# Mutational analysis of a computed minibinder against TsaE

A tryptophan on a helix of the target gave this site its most distinctive feature: a broad aromatic surface with acidic residues close by. The target was the tRNA threonylcarbamoyladenosine biosynthesis protein TsaE from Bdellovibrionales, of which the sequence shown may be a single domain. TsaE is a bacterial ATPase required for a universal tRNA modification.

Target sequence: MSEDIKLINSVKDLNFWISKEFINTLSNPKKDVILLNGPLGVGKTQFTSLLVDQLFNVDNLKEKNITTSSPTFSLHNIYKKNKLTVHHFDLYRLNSEKDLESFNFWDVFKEDNACIIIEWSKKFDILNFFPEWRVHNIEMSFKDETSIVREIKYT

The binder was an 87-residue helical minibinder.

Starting binder sequence: MKKLTKEQRKESKRIARAFFKIARMFFNYDVNKLKKDEKTKKELKKKILELVKEGLEESFKINNTNYKEEGKEIYTKYYYKIKKLVE

This is the structural model for those sequences.
């Protein structure tokens, strides 16, 4: 199992790493779970936005479908184009594993040709059970006290 | 007498919850939606629960420091047994 460590100085650096390295590790057809963890403000949501843009080759995000499984609209976003589906979950606000069932969270793991991005996935240990899916672990951290340079550990 | 650590007891509960969640998934998507015959649906659900029971019993026999890893291996083994059963 290889570990890849990358220093990120800017959004441009992050986008370059995603486009030139990370996206090539994904399955074809897609069946990938991306477990995305790190402190608040480190760039998890920026990572997600950049990855979604590149997965769809989008210059025009107006055609995105956004669906939530609860009255709060920030927990689950769906992006769909050309038979590829991207599910984005942010688990920061959840209090218990039972909350996951109110989203039909587990149902998305029956889909074909999908990427599932889960921010704050370490909040619930049960999220390590994905037998059919290629699992990507992304740990983002600040390199030092300046909070300018980020480090990405990919396994 | 086998004594489990606090962490091993927590992992055992996680494994049990995971088994019942996959049974529910297979019931909803592979049995209820894809099979037509009610007798076949009932038979498959029964066989799925028998495999879940076997997996849970195997999980309860884990008695080493690698409890988390062995539990995941047992879970994965039975996941694919159930998948093959319903194909």
């Amino acid at each position: 199992m290889s570990e890849d460590i990358k220093l990120i100085n800017s959004v441009k650096d992050l986008n370059f790493w995603i486009s030139k390295e990370f996206i090539n590790t994904l399955s074809n057809p897609k069946k990938d779970v991306i477990l995305l963890n790190g402190p608040l403000g480190v760039g998890k949501t920026q990572f997600t936005s950049l990855l979604v843009d590149q997965l769809f080759n989008v210059d025009n995000l107006k055609e995105k479908n956004i669906t939530t499984s609860s009255p709060t609209f920030s927990l689950h976003n769906i992006y769909k184009k050309n038979k590829l589906t991207v599910h984005h979950f942010d688990l920061y606000r959840l209090n218990s594993e039972k909350d996951l069932e109110s989203f039909n969270f587990w149902d998305v793991f029956k889909e074909d040709n999908a990427c599932i991005i889960i921010e704050w996935s370490k909040k619930f240990d049960i999220l390590n059970f994905f037998p059919e899916w290629r699992v990507h672990n992304i740990e983002m951290s600040f390199k030092d006290e300046t909070s300018i340079v980020r480090e990405i550990k990919y396994t | 007498m086998k004594k489990l650590t606090k962490e091993q007891r927590k992992e055992s509960k996680r494994i049990a919850r995971a088994f019942f969640k996959i049974a529910r998934m297979f019931f909803n998507y592979d049995v209820n939606k894809l099979k037509k015959d009610e007798k076949t649906k009932k038979e498959l659900k029964k066989k799925i629960l028998e495999l879940v029971k076997e997996g849970l019993e195997e999980s309860f026999k884990i008695n080493n420091t690698n409890y988390k890893e062995e539990g995941k291996e047992i879970y994965t083994k039975y996941y694919y047994k159930i998948k093959k059963l319903v194909e």

The tryptophan is Trp106. In the starting model, two binder helices lay on the target. Helix 1 carried basic residues facing the target's Glu97 and Glu101, and only Lys21 packed against Trp106. Helix 3 placed Tyr75, Tyr79, Tyr80 and two lysines against a target loop containing Phe129, Pro131 and Glu132.

None of these effects has been tested at the bench; structures and outcomes alike are model-based predictions. Each trial was compared with the best design so far, called the parent sequence, which was replaced only when a variant ranked higher.

## 1. Tyr79 to Thr

The first mutation replaced Tyr79, on binder helix 3, with threonine. The variant ranked worse than the parent sequence, which was retained. Tyr79 had packed on the target's Pro131 and Glu132 and hydrogen-bonded to Glu132. No reliable placement was obtained for Thr79. Threonine is probably too small to cover the same surface.

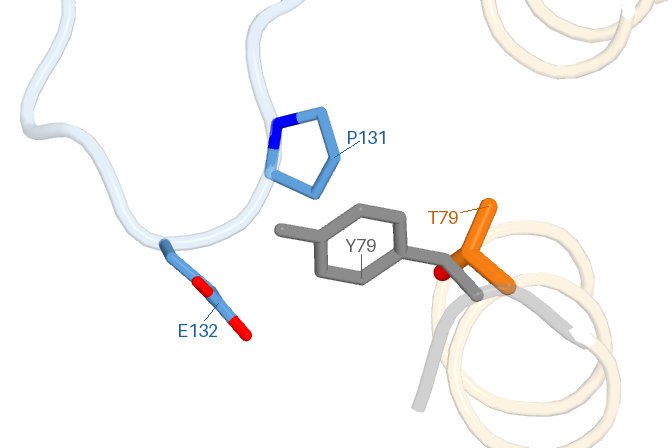
Tyr79 to Thr, with the old side chain in gray, the new one in orange and the target's Pro131 and Glu132 in blue. Throughout, dashed lines are the polar contacts of just the one model drawn; the text goes by what most predictions agree on, which may be fewer bonds.

## 2. Met25 to Leu

Met25, on binder helix 1, was changed to leucine. The variant ranked level with the parent sequence, which was kept. Methionine had packed on the target's Lys110, whereas Leu25 packed on Trp106. Elsewhere, Arg14 lost its hydrogen bond to the backbone of Asp125 and Lys72 its packing on Phe129. One flexible hydrophobic side chain had replaced another, which may explain the small effect.

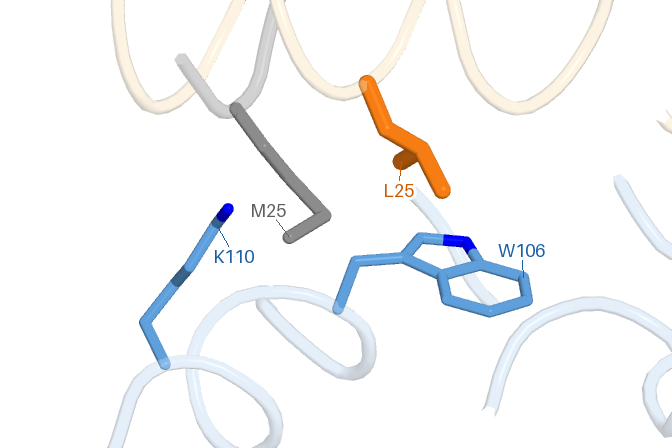
Met25 to Leu, shown with the target's Trp106 and Lys110.

## 3. Lys72 to Ala and Lys83 to Thr

Two helix 3 lysines were replaced together, Lys72 by alanine and Lys83 by threonine. The double variant underperformed the parent sequence in silico and was not carried forward. Lys72 had packed on the target's Phe129, while Lys83 had packed on Glu132 and formed a salt bridge with it. Neither replacement could be placed with confidence. Both mutations removed a long, positively charged side chain, a likely reason for the loss, but their contributions cannot be separated.

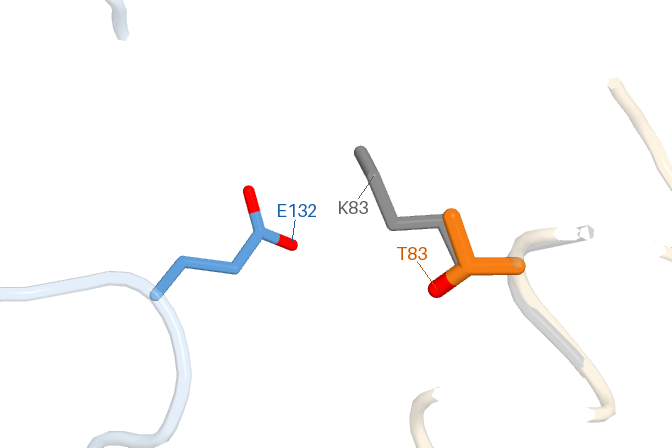
Lys83 to Thr, with the variant laid onto the earlier design's pose beside the target's Glu132.

## 4. Tyr80 to Arg

Tyr80, also on helix 3, was changed to arginine. This mutation was predicted to destabilize the complex, and the parent sequence stood. The tyrosine had packed on the target's Pro131 and Glu132 and hydrogen-bonded to the backbone of Pro131. The model gave no dependable position for Arg80. Arginine's charge could in principle suit Glu132, so the result suggests that the tyrosine's aromatic surface mattered more here.

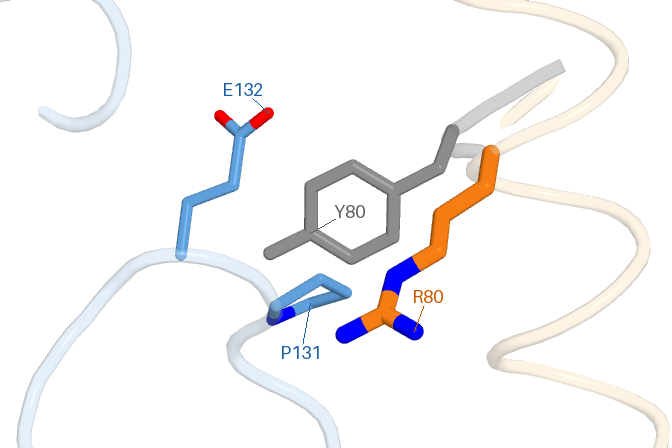
Tyr80 to Arg, shown with the target's Pro131 and Glu132.

## 5. Lys21 to Glu and Asp30 to Asn

On helix 1, Lys21 became glutamate and Asp30 became asparagine. The pair ranked lower than the parent sequence, which was retained. Lys21 had formed a salt bridge with the target's Glu101 and packed on Trp106 and Ile126; Asp30 had formed one with Lys110. Neither new side chain was confidently placed. The first mutation set a negative charge among acidic residues and the second removed a charge that had faced a lysine. Either could have contributed to the loss.

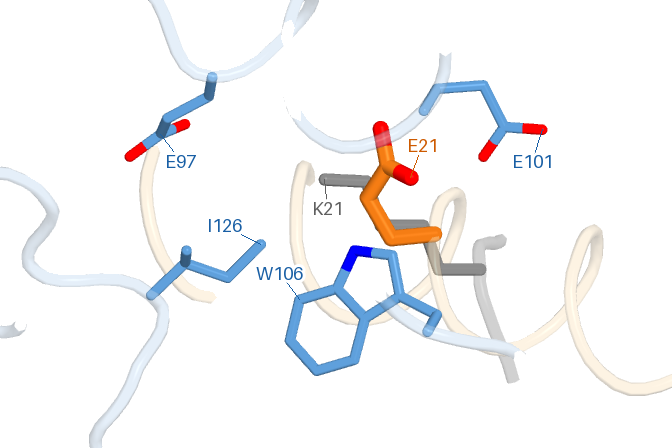
Lys21 to Glu, shown with the target's Glu97, Glu101, Trp106 and Ile126.

## 6. Tyr75 to Leu and Leu85 to Ala

Two further helix 3 mutations were combined: Tyr75 to leucine and Leu85 to alanine. There was no appreciable change in ranking, and the parent sequence was kept. Tyr75 had packed on the target's Phe129 and Pro131; Leu75 kept only the Phe129 contact. Residue 85 had no steady target contact before or after. Ile22 gained packing on Phe129, while Lys72 lost its packing there and Tyr80 its packing on Glu132. Leucine's hydrophobic surface probably preserved enough of the contact with Phe129.

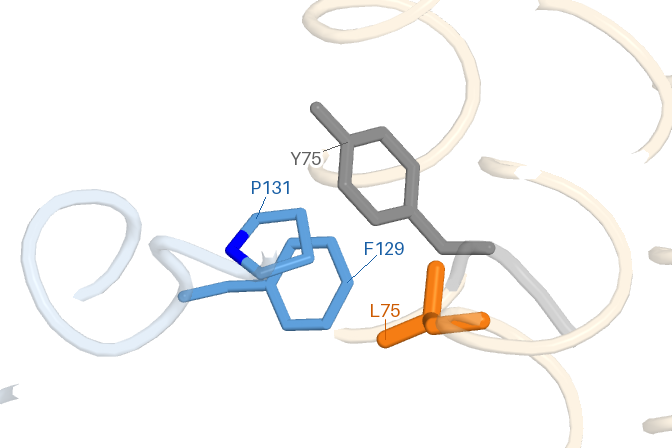
Tyr75 to Leu, shown with the target's Phe129 and Pro131.

## 7. Phe26 to Arg and Tyr29 to Trp

Two helix 1 mutations were made together, Phe26 to arginine and Tyr29 to tryptophan. The variant ranked far better and became the new parent sequence. Phe26 had made only marginal contact with the target's Lys110, whereas Arg26 packed on Trp106. Tyr29 had packed on Asp107 and Lys110; Trp29 packed on Glu101, Asn104, Trp106 and Asp107, and kept the hydrogen bond to Asp107.

The binder also shifted on the target. Phe19 gained packing on Phe129, Ile22 on Trp106, and Lys21 a salt bridge with Glu97, although Arg14 lost its contacts with Asp125. The larger contact with Trp106 plausibly contributed, but the gain belongs to the pair and cannot be divided.

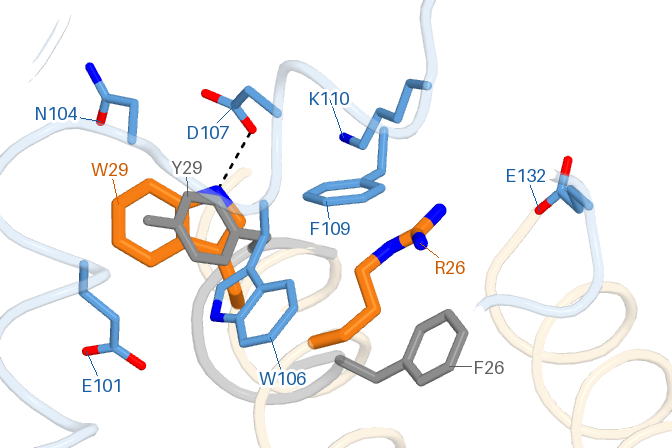
Phe26 to Arg and Tyr29 to Trp, with the old binder laid onto the new pose, near the target's Glu101, Asn104, Trp106, Asp107, Phe109, Lys110 and Glu132.

## 8. Thr76 to Ile

In the new parent sequence, Thr76 on helix 3 was changed to isoleucine. The two designs ranked about equally, so the parent sequence stayed. Threonine had only grazed the target's Phe129 and Pro131, while Ile76 packed on both. The contacts do not explain why this added packing brought no predicted benefit.

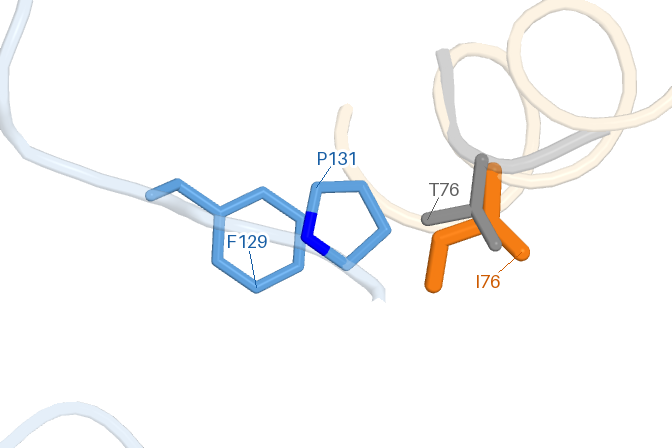
Thr76 to Ile, shown with the target's Phe129 and Pro131.

## 9. Arg26 to Asn and Lys72 to Glu

Arg26 on helix 1 became asparagine and Lys72 on helix 3 became glutamate. Together they were predicted to destabilize the complex strongly, and the parent sequence was retained. Arg26 had packed on the target's Trp106 and Lys72 on Phe129; neither replacement settled into a trustworthy position. Both mutations removed positive charge from a binder facing an acid-rich site, a plausible cause, though the share of each is unknown.

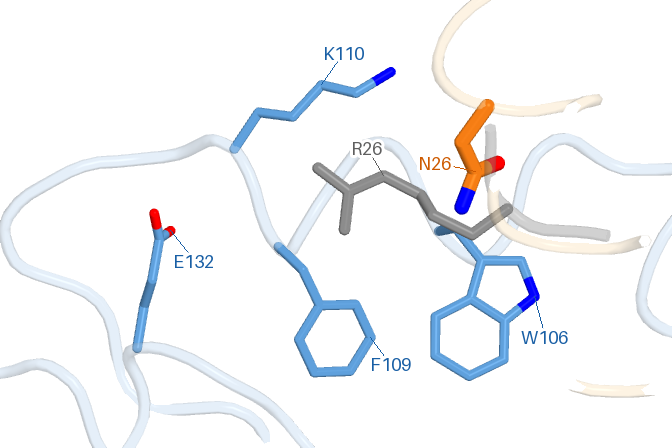
Arg26 to Asn, shown with the target's Trp106, Phe109, Lys110 and Glu132.

## 10. Tyr75 to Phe

Tyr75 was tested again, this time as phenylalanine. The variant matched the parent sequence in ranking and did not replace it. Both side chains packed on the target's Phe129 and Pro131. The mutation removed only a hydroxyl group, which had made no recorded hydrogen bond to the target, consistent with the negligible effect.

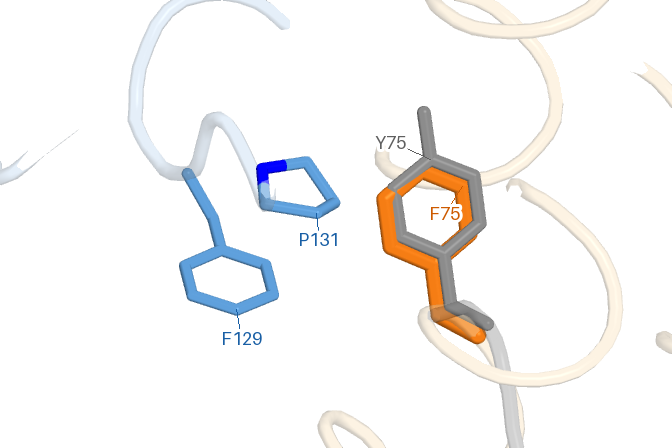
Tyr75 to Phe, shown with the target's Phe129 and Pro131.

## 11. Ile22 to Phe

Ile22, on helix 1, was changed to phenylalanine. This single mutation was predicted to stabilize the complex by a large margin, and it was carried into the parent sequence. Isoleucine had packed on the target's Trp106 and Ile126. Phe22 kept both contacts and added Phe109, Leu127 and Phe130. Nearby, Ala18 gained packing on Asp125 and Phe19 on Asn128. The wider reach across hydrophobic target residues probably accounts for much of the gain.

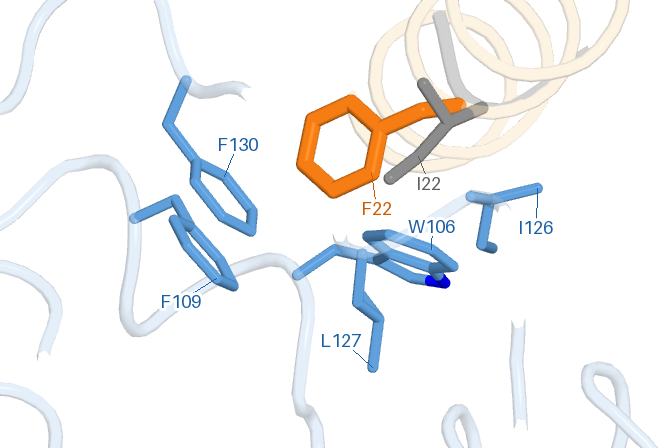
Ile22 to Phe, shown with the target's Trp106, Phe109, Ile126, Leu127 and Phe130.

## 12. Lys72 to Leu and Thr76 to Gln

On helix 3, Lys72 became leucine and Thr76 became glutamine. The double variant ranked lower, leaving the parent sequence in place. Leu72 still packed on the target's Phe129, as lysine had, while residue 76 moved its packing from Pro131 to Phe129. Phe19 lost its contact with Asn128 and Phe22 its contact with Phe109. Losing the positive charge at position 72 may have contributed, but the pairing leaves this unresolved.

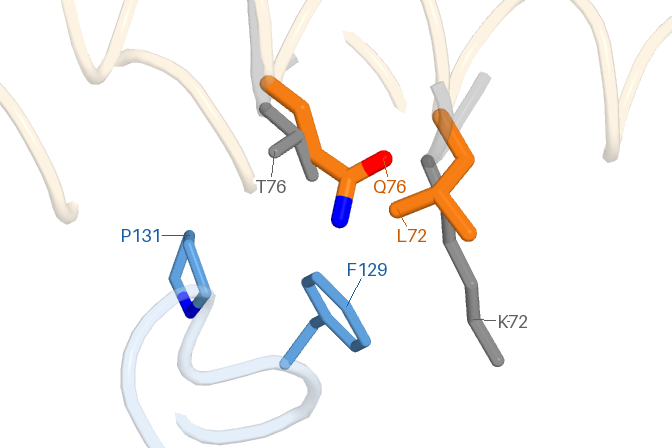
Lys72 to Leu and Thr76 to Gln, shown with the target's Phe129 and Pro131.

## 13. Ala18 to Gly

Ala18, on helix 1, was reduced to glycine. The ranking was essentially unchanged, and the parent sequence was kept. Alanine had packed on the target's Asp125; Gly18 came only marginally near Asp125 and Ile126, and Phe19 lost its packing on Asn128. Alanine's methyl group is small, so little contact was at stake.

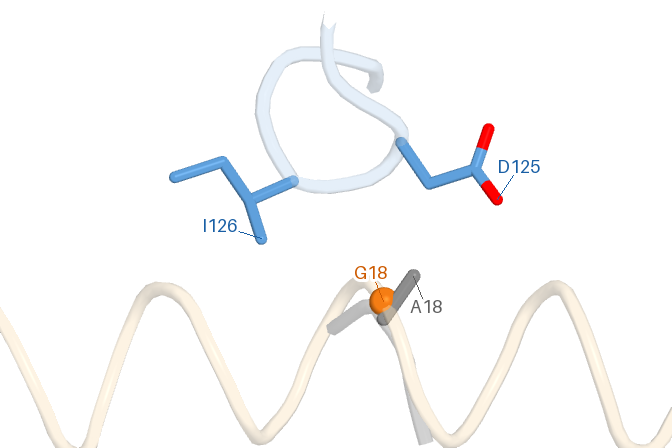
Ala18 to Gly, shown with the target's Asp125 and Ile126.

## 14. Phe22 to Leu

Position 22 was revisited with leucine in place of phenylalanine. The variant ranked on a par with the parent sequence, which remained unchanged. Leu22 kept the packing on the target's Trp106, Ile126, Leu127 and Phe130, losing only Phe109, and Lys33 gained packing on Asp107. Hydrophobic reach therefore seems to matter more at this position than an aromatic ring.

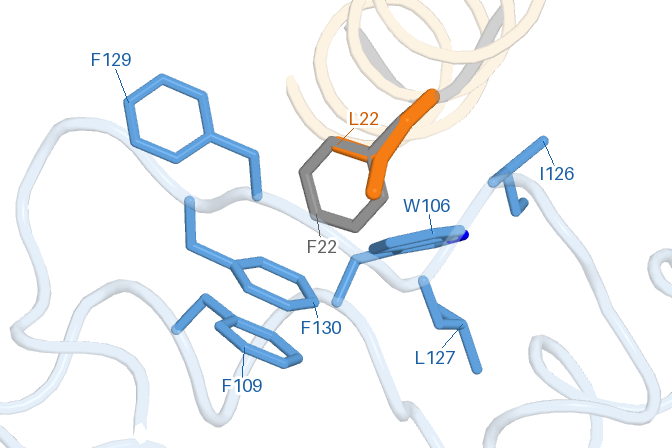
Phe22 to Leu, shown with the target's Trp106, Phe109, Ile126, Leu127, Phe129 and Phe130.

## 15. Tyr79 to Phe and Lys83 to Gln

Two helix 3 mutations were combined, Tyr79 to phenylalanine and Lys83 to glutamine. The pair neither outperformed nor underperformed the parent sequence in silico, so the latter was retained. Phe79 kept the packing on the target's Pro131 and Glu132 but lost the hydrogen bond to Glu132. Gln83 replaced the lysine's salt bridge with a hydrogen bond to the same glutamate. The retained aromatic packing and polar contact may have offset these losses.

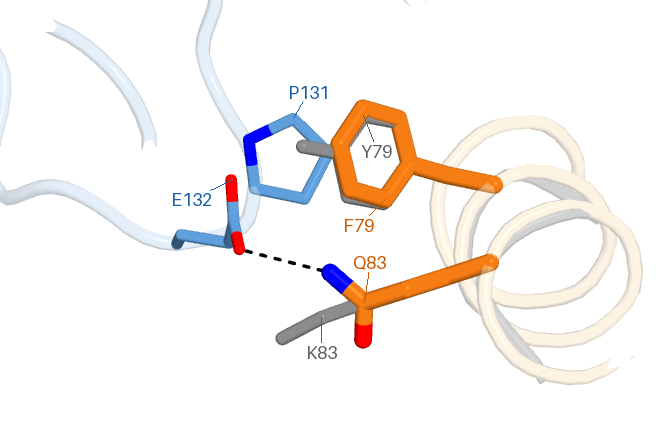
Tyr79 to Phe and Lys83 to Gln, shown with the target's Pro131 and Glu132.

## The final design

The best design carried Phe26 to Arg, Tyr29 to Trp and Ile22 to Phe, and ranked far better than the starting sequence.

Final binder sequence: MKKLTKEQRKESKRIARAFFKFARMRFNWDVNKLKKDEKTKKELKKKILELVKEGLEESFKINNTNYKEEGKEIYTKYYYKIKKLVE

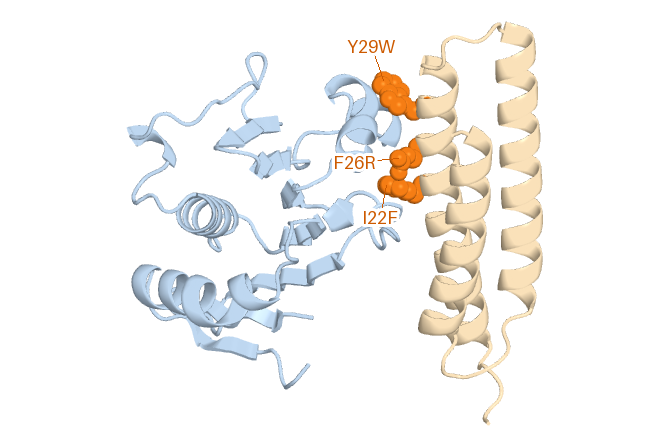
The whole final complex, with the target in pale blue, the binder in pale orange and the side chains that differ from the start as orange spheres.

## What this target wants from a binder

The predictions favor a hydrophobic center on helix 1, flanked by charges that complement the target. Position 22 wants a side chain that reaches across Trp106, Ile126, Leu127 and Phe130; phenylalanine and leucine ranked alike, and phenylalanine far above isoleucine. Arginine at 26 and tryptophan at 29 are favored as a pair, both meeting Trp106, though their separate values remain unknown.

On helix 3, position 75 needs hydrophobic surface against Phe129, and tyrosine, phenylalanine and probably leucine all serve. Position 79 favors an aromatic ring over threonine, and position 80 favors tyrosine over arginine. Near Glu132, position 83 accepts lysine and apparently glutamine, while threonine appeared only in a losing pair.

Charge calls for caution. Lysine at 72 is the safest choice, since alanine, glutamate and leucine all ranked lower, though always alongside a second mutation. Glutamate at 21 is best avoided near Glu97 and Glu101, and aspartate at 30 is worth keeping opposite Lys110, although those two positions were changed only together. Positions 18 and 25 tolerated modest changes, as did 76 with isoleucine, and offer less to gain.